User: The target is a DNA-binding transcriptional regulator of the ArsR family, possibly just one domain.

Target sequence: MVVEDEPADRLFHALADATRRDILRRSVDGELSVSRLAELYPMSFAAVQKHVAVLERAGLVSKTRQGREQLVRTRPDAVRRARQALDHLESLWHGRVDRMADLLAEPEGPRTREAPERKGTDR

Starting minibinder: SIEEKLEKFREAFNNSSSPEERKEIMKELLSFRREEVEKAGGNEKELLDIYLSFFEFLMEFQEFLKRRQ

Computed backbone of the complex, before any changes:
């Protein structure tokens, strides 16, 4: 990946799905093929392939050919990438500071009702 | 397991009745995260599990906040 300005968004998207997080956990040892992974989930082989492709695009797994199979291996730096995604998610909480402040502040504060004037879509 | 403990934190947040209570729950959550990272001692598989589990928890909490507006 040449562009760095969206790796956190790609990581966030890749990690937002529970099945993809489970695939990452199971693929640390690099011994499961896409076919074997598909046996573990109640979904089609094609659906598992799509999950693996999303993870691969995000730089979280790699595939290695072994015969007709493709072994899925969680990349060595996936811990760092997962931490980066967590840090990114926490920074988005900073952008919602009024909500966090309401969670952490006294209930008597008149500002609890003074969230941004713009109502409607969540911002 | 870490997921079982995080489920208890989720329940505690949902059942909380004051900002002070939620502040204390958050302090305990952050302390729990630090303890788990320290216990992993550099083990990549365990660290991955910790970060993915906390990512899931925070994502769900952020979604909860968005739905409440």
């Amino acid at each position: 990946m040449v562009v760095e300005d969206e790796p956190a968004d790609r990581l966030f998207h890749a990690l937002a799905d529970a099945t993809r997080r489970d695939i990452l956990r199971r693929s640390v040892d690099g011994e499961l093929s896409v076919s074997r992974l598909a046996e573990l989930y109640p979904m089609s082989f094609a659906a598992v392939q799509k999950h693996v492709a999303v993870l691969e695009r995000a730089g979280l797994v790699s595939k290695t050919r072994q015969g007709r199979e493709q072994l899925v291996r969680t990349r060595p730096d996936a811990v760092r990438r997962a931490r980066q995604a967590l840090d990114h998610l926490e920074s988005l909480w900073h952008g919602r500071v009024d909500r966090m402040a309401d969670l952490l502040a006294e209930p008597e504060g008149p500002r609890t009702r003074e969230a941004p004037e713009r109502k409607g879509t969540d911002r | 397991s870490i997921e079982e403990k995080l489920e208890k934190f989720r329940e505690a947040f949902n059942n909380s009745s004051s900002p002070e209570e939620r502040k204390e729950i958050m302090k305990e959550l952050l302390s729990f995260r630090r303890e788990e990272v320290e216990k992993a001692g550099g083990n990549e598989k365990e660290l991955l599990d910790i970060y993915l589990s906390f990512f899931e928890f925070l994502m769900e909490f952020q979604e909860f906040l968005k739905r409440r507006q």

What is the site like?

Reply: It is mostly helical, with hydrophobic target residues such as V79, L86, L89 and W93 bordered by charged R21, R25 and E90. The binder's third helix supplies most contacts, helped by its second. All structures and outcomes here are computed, not measured. Each mutant is compared with the reference, the best design so far.

User: Do the binder substitutions P19L and L30M strengthen or weaken the predicted complex?

Reply: They strengthen it in the model, and both are carried forward. In the second helix, P19 touches target L104, whereas leucine lies against M100 and A101. M30 reaches target E90, where L30 has no lasting contact. Either gain could be responsible.

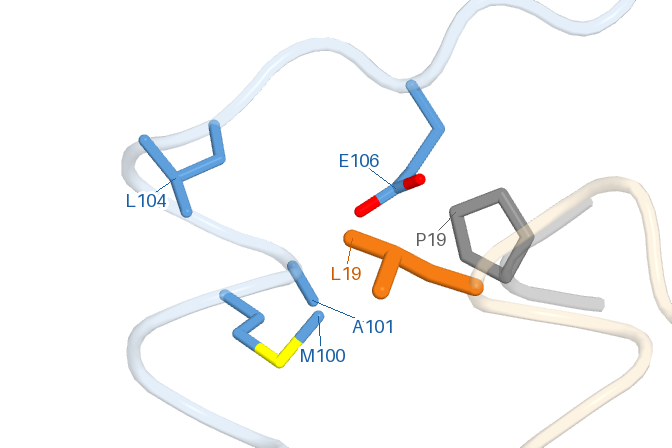
P19L near target M100, A101 and L104, overlaid on the new pose, with the old side chain gray, the new orange and target residues blue. In every panel, a dashed line is a polar contact in that particular model; the description keeps to bonds found in a majority of the models.

User: Suppose I introduce L52W and K66R. What happens to predicted binding?

Reply: Predicted binding falls sharply, with no reliable pose, so the reference stays. In the third helix, L52 nestles among target R21, L24 and R25, while K66 only grazes R96. Tryptophan may be too bulky for leucine's place, though its effect is not isolated.

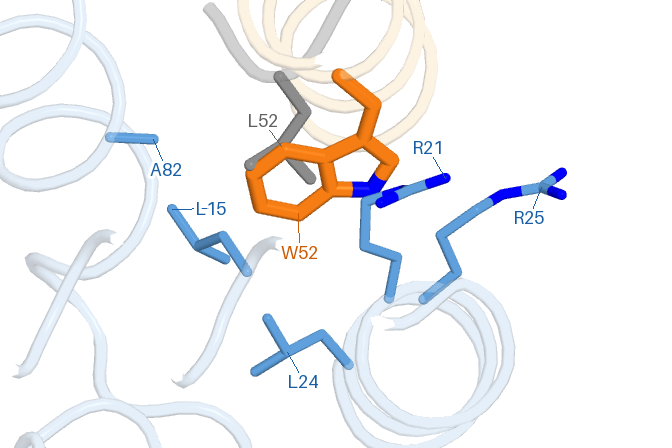
L52W near target R21, L24 and R25.

User: Do F13Y, M26N and E63Q weaken or strengthen modelled binding?

Reply: They strengthen modelled binding, giving a new reference. In the first helix, F13 only brushes target W93, but tyrosine settles against it. N26 keeps methionine's contact with W93, adds a hydrogen bond to it and reaches H94. Position 63 stays off the interface. Better engagement of W93 is a plausible shared explanation.

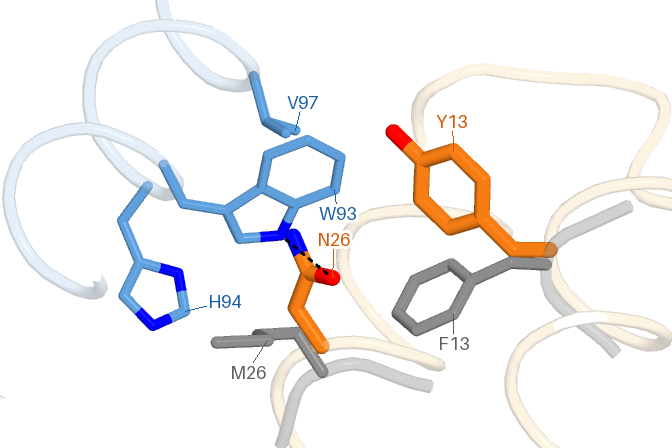
M26N and F13Y near target W93, H94 and V97.

User: True or false: R33K with F54I makes a weaker predicted binder.

Reply: True, it is predicted to be much weaker and is dropped. R33 lies against target L86 and forms salt bridges with D87 and E90; lysine keeps none of this despite its charge. I54 retains phenylalanine's L86 contact and adds target F12, L15 and A16, but in a different pose, so these are not simple gains.

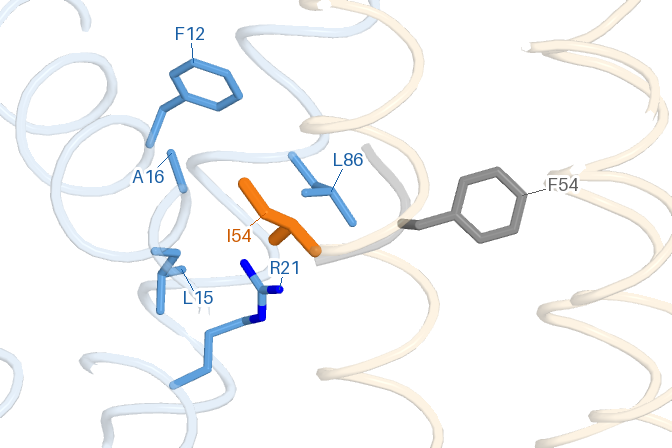
F54I near target F12, L15, A16 and L86, with the old binder overlaid on the new pose.

User: Do N26M and M30K strengthen or weaken the predicted complex?

Reply: They do neither in the model, and the reference stands. M26 gives up the hydrogen bond to target W93 but gains V97. K30 replaces methionine's packing against target E90 with a salt bridge. A few contacts disappear elsewhere, so gains and losses may cancel.

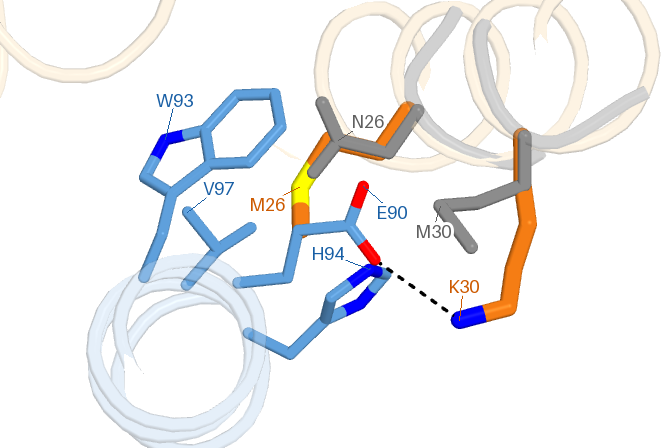
N26M and M30K near target E90, W93, H94 and V97.

User: What happens to predicted binding if I introduce L47F and L52I?

Reply: Predicted binding drops steeply, no convincing pose emerges, and neither is kept. L47 normally rests on target V79, and L52 on R21, L24 and R25. Both replacements are hydrophobic, which suggests shape matters: phenylalanine is larger, and isoleucine branches nearer the backbone.

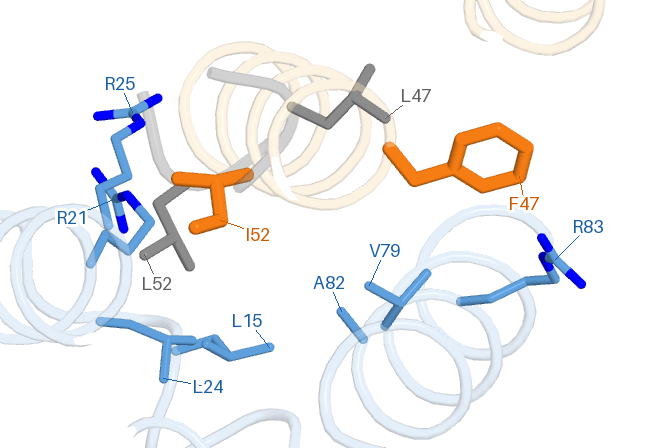
L52I and L47F near target R21, L24, R25 and V79.

User: Do L19W and K66W weaken or strengthen modelled binding?

Reply: They strengthen it in the model, and this mutant becomes the reference. W19 keeps leucine's contacts with target M100, A101 and L104 and extends to W93 and V97. W66 leans on target R96, which lysine hardly reaches. Broad rings probably cover these surfaces better.

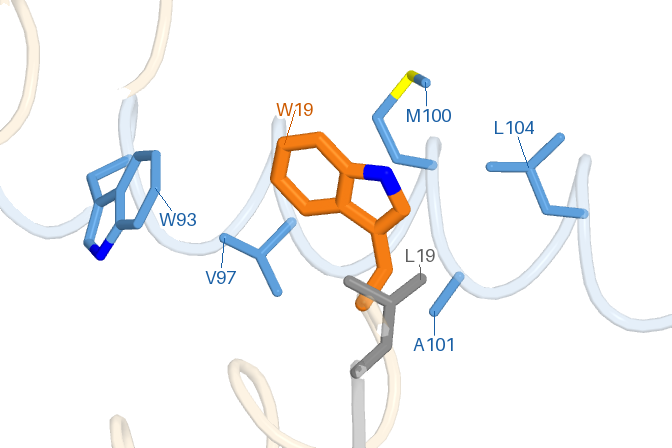
L19W near target W93, V97, M100, A101 and L104.

User: True or false: N26M with L58A makes a weaker predicted binder.

Reply: True, it is predicted to be far weaker and is discarded. M26 again trades the hydrogen bond for more packing. L58 touches target L89 and E90; alanine touches L89 and W93, while binder Y51 loses target L86. Since N26M is tolerated alongside M30K, the lost bulk at 58 is the likelier cause.

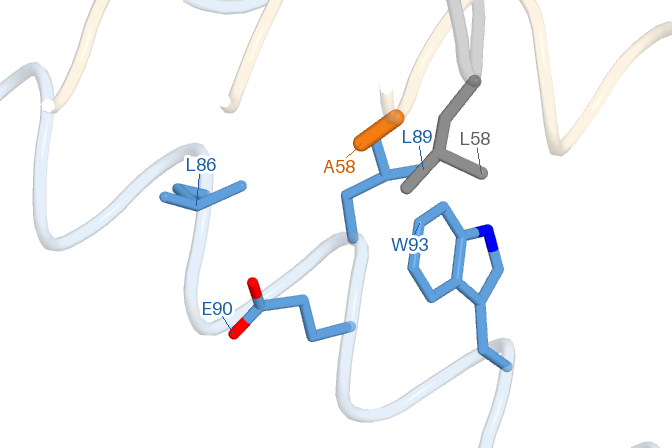
L58A near target L86, L89, E90 and W93.

User: Do M59L and Q62F strengthen or weaken the predicted complex?

Reply: Neither; modelled binding holds level, as does the reference. Leucine preserves methionine's contacts with target F12, A16 and L89. F62 sits against target L89 and W93, where glutamine only skims L89, yet this brings no evident benefit.

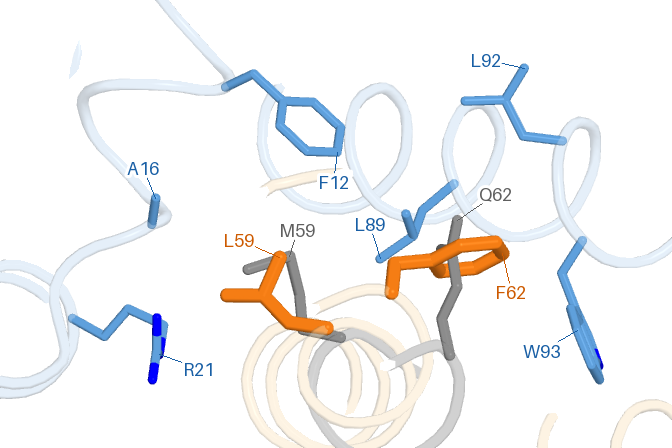
M59L and Q62F near target F12, A16, L89 and W93.

User: Suppose I introduce W19L and N26M. What happens to predicted binding?

Reply: Predicted binding decreases, so neither is adopted. L19 keeps target M100, A101 and L104 but loses W93 and V97. M26 touches both, though without asparagine's hydrogen bond, and apparently cannot make up for the missing ring.

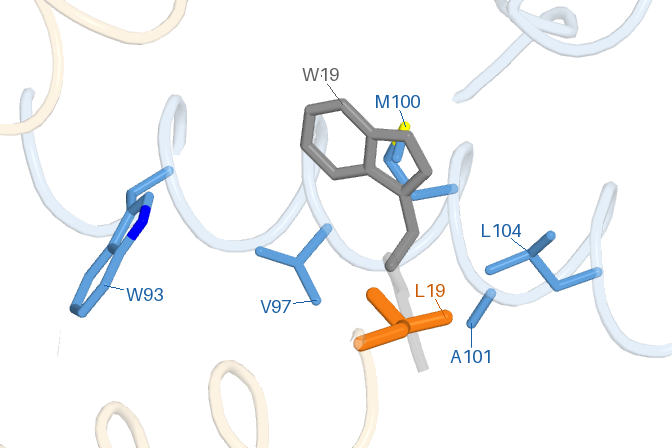
W19L near target W93, V97, M100, A101 and L104.

User: Do E28R, K45E and F54W weaken or strengthen modelled binding?

Reply: They weaken modelled binding and are set aside. K45 touches target V28 and pairs with D29; glutamate instead puts a negative charge beside that aspartate, probably causing repulsion. W54 meets target L86 just as phenylalanine does, and binder position 28 has no lasting contact either way.

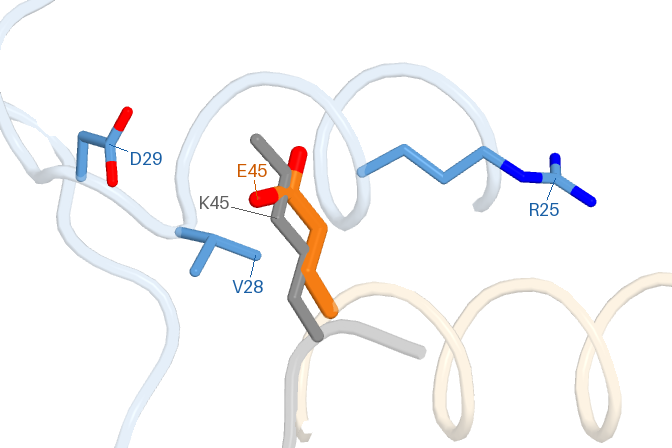
K45E near target R25, V28 and D29.

User: True or false: Y13V, K45W and L52V make a weaker predicted binder.

Reply: True, it is predicted to be much weaker, and the reference stays. The pose shifts, and V13 loses target W93. W45 spreads over target L24, R25, V28 and V79 but forfeits the D29 salt bridge. V52 keeps target R21 and exchanges L24 and R25 for L15. Any of the three could contribute.

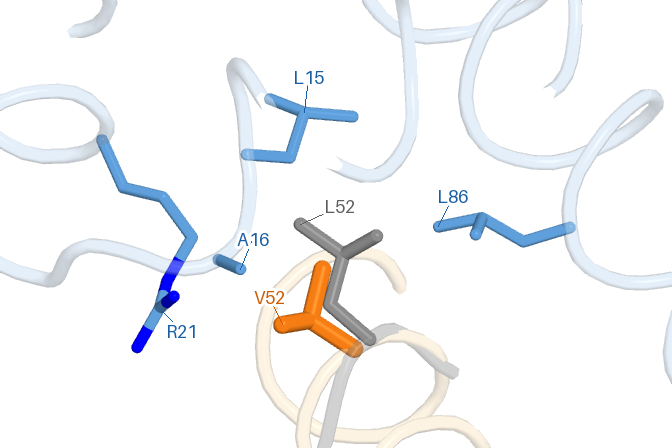
L52V near target L15, A16 and R21, with the old binder overlaid on the new pose.

User: Do M59L and W66I strengthen or weaken the predicted complex?

Reply: They do neither in the model and are not kept. L59 retains target A16 but this time loses F12 and L89, and I66 loses tryptophan's contact with R96. Those contacts appear dispensable, hinting that W19 matters more than W66.

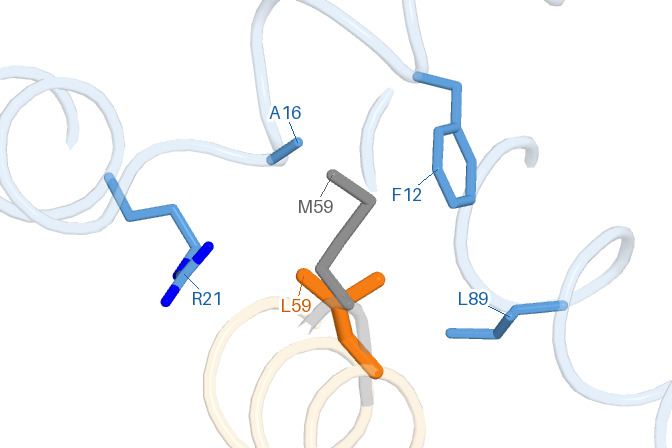
M59L near target F12, A16 and L89.

User: What happens to predicted binding with M30L and S31E?

Reply: Predicted binding stays put, and so does the reference. M30 lies against target E90 and H94, whereas leucine only brushes E90. Position 31 remains clear of the target. Methionine's extra reach seems to count for little here.

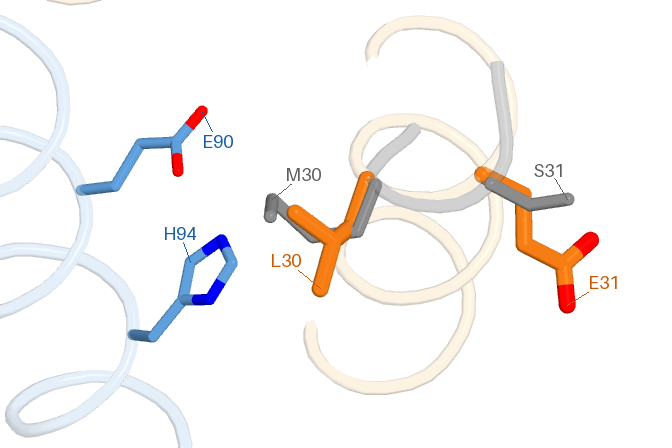
M30L and S31E near target E90 and H94.

User: Do R33Q and F54V weaken or strengthen modelled binding?

Reply: They weaken modelled binding and are dropped. Neutral Q33 still touches target L86 but loses the salt bridges to D87 and E90. V54 also keeps L86, with a smaller side chain. Lost charge pairing is a plausible cause, though reduced bulk may contribute.

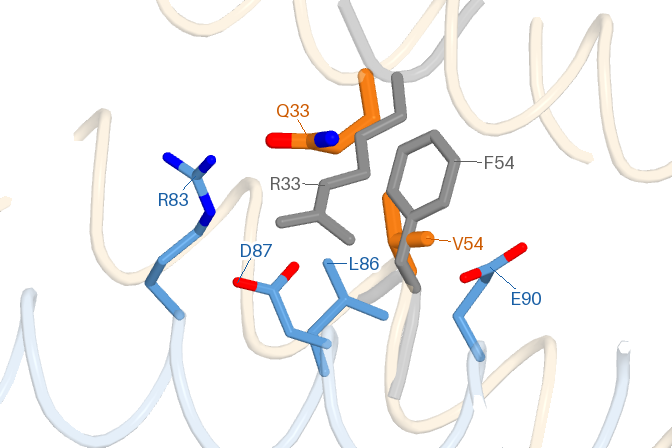
R33Q and F54V near target L86, D87 and E90.

User: True or false: K8R with E56D makes a weaker predicted binder.

Reply: True, it is predicted to be weaker and is not adopted. Position 8 stays away from the target, and D56 keeps glutamate's packing and salt bridge with target R21. The contacts do not explain the decline; aspartate's lower helix propensity might.

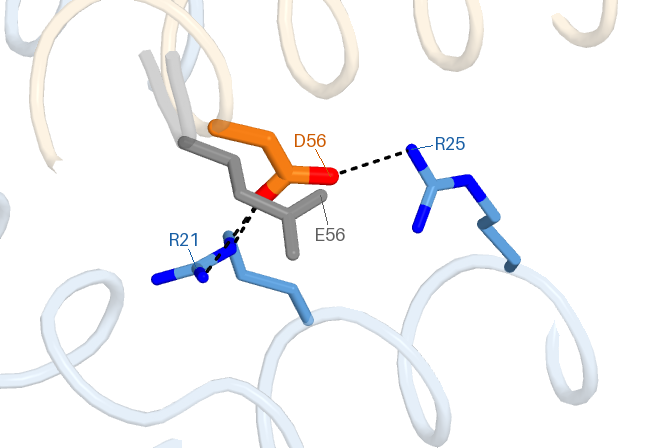
E56D near target R21 and R25.

User: Do L47I and E56D strengthen or weaken the predicted complex?

Reply: They weaken it in the model, leaving the reference unchanged. I47 keeps target V79. D56 pairs with target R21 and R25 but no longer packs against R21, and binder R33 nears the like-charged target R83. E56D recurs in weaker predictions, suggesting glutamate fits better.

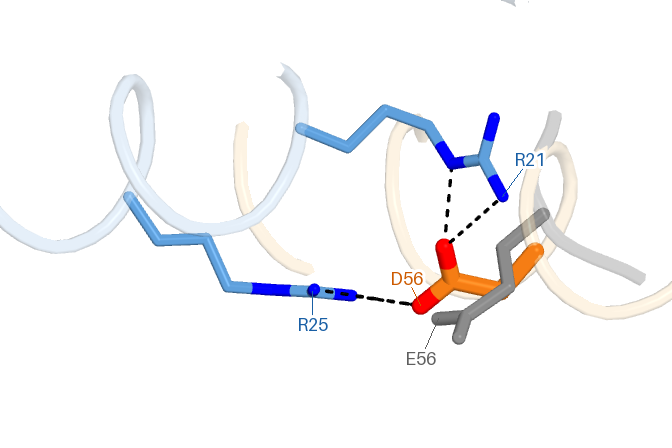
E56D near target R21 and R25.

User: Suppose I introduce E20K, K45L and L58P. What happens to predicted binding?

Reply: Predicted binding plunges, with no dependable pose, so none is kept. E20 hardly touches target A101, but leucine cannot reproduce K45's salt bridge to target D29. Proline probably distorts the third helix where L58 meets target L89 and E90.

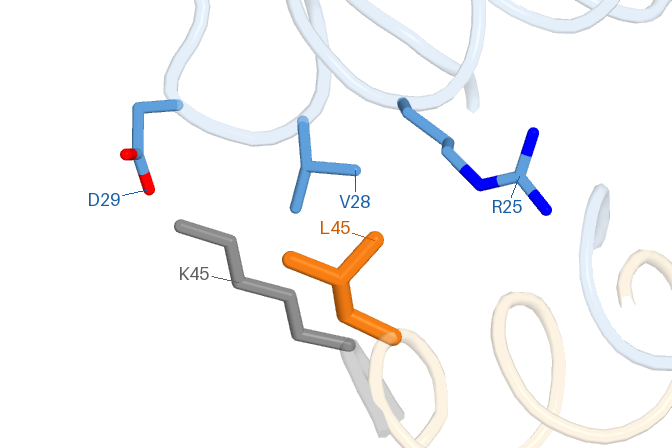
K45L near target R25, V28 and D29, with the mutant overlaid on the earlier design's pose.

User: Do W19L, F54V and M59L weaken or strengthen modelled binding?

Reply: They greatly weaken modelled binding and are discarded. The pose shifts, and L19 merely grazes target V97, giving up tryptophan's broad coverage. V54 and L59 keep their predecessors' target contacts. M59L is tolerated in other mutants, so the smaller residues at 19 and 54 are likelier causes.

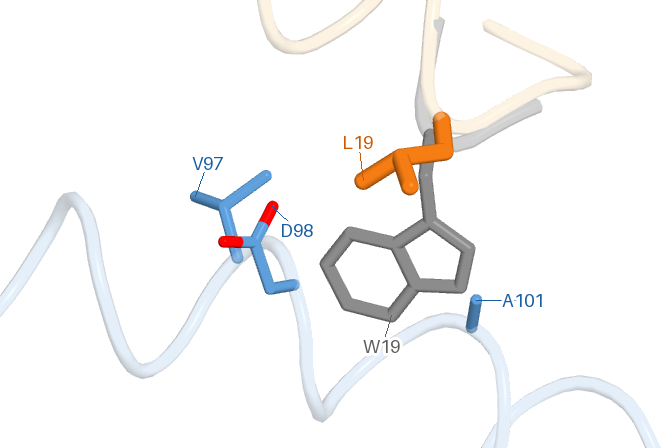
W19L near target V97, D98 and A101, with the old binder overlaid on the new pose.

User: Which design comes out best, and what does this target want?

Reply: The best carries F13Y, P19W, M26N, L30M, E63Q and K66W. It has a confidently modelled interface and is predicted to bind far better than the start.

Its sequence: SIEEKLEKFREAYNNSSSWEERKEINKELMSFRREEVEKAGGNEKELLDIYLSFFEFLMEFQQFLWRRQ

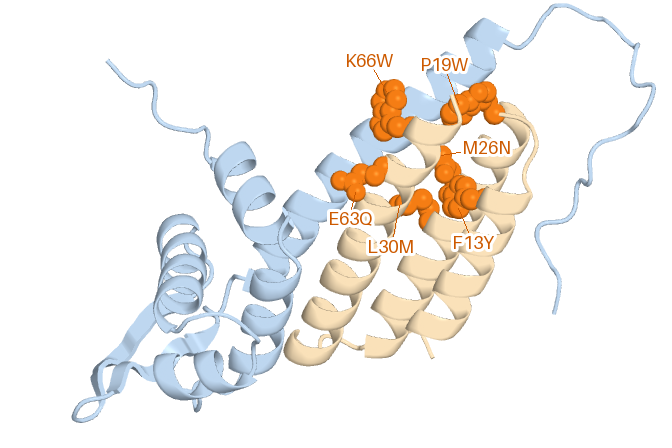
The final complex, with the target pale blue, the binder pale orange and side chains that differ from the start as orange spheres.

The predictions favor a hydrophobic third helix: binder L47 and L48 on target V79, Y51 and F54 on L86, F55 and L58 on L89, and L52 among R21, L24 and R25. They also favor tryptophan at binder position 19 across the target patch from W93 to L104, with Y13 and hydrogen-bonding N26 engaging W93. Around this, binder R33 pairs with target D87 and E90, K45 with D29, D49 with R25, and E56 with R21. Binder positions 30, 59, 62 and 66 appear more forgiving.

Although the substitutions come in combinations, the predictions argue against replacing binder L52, R33 or F54, shrinking W19 or E56, placing an acid at 45, or putting alanine or proline at 58.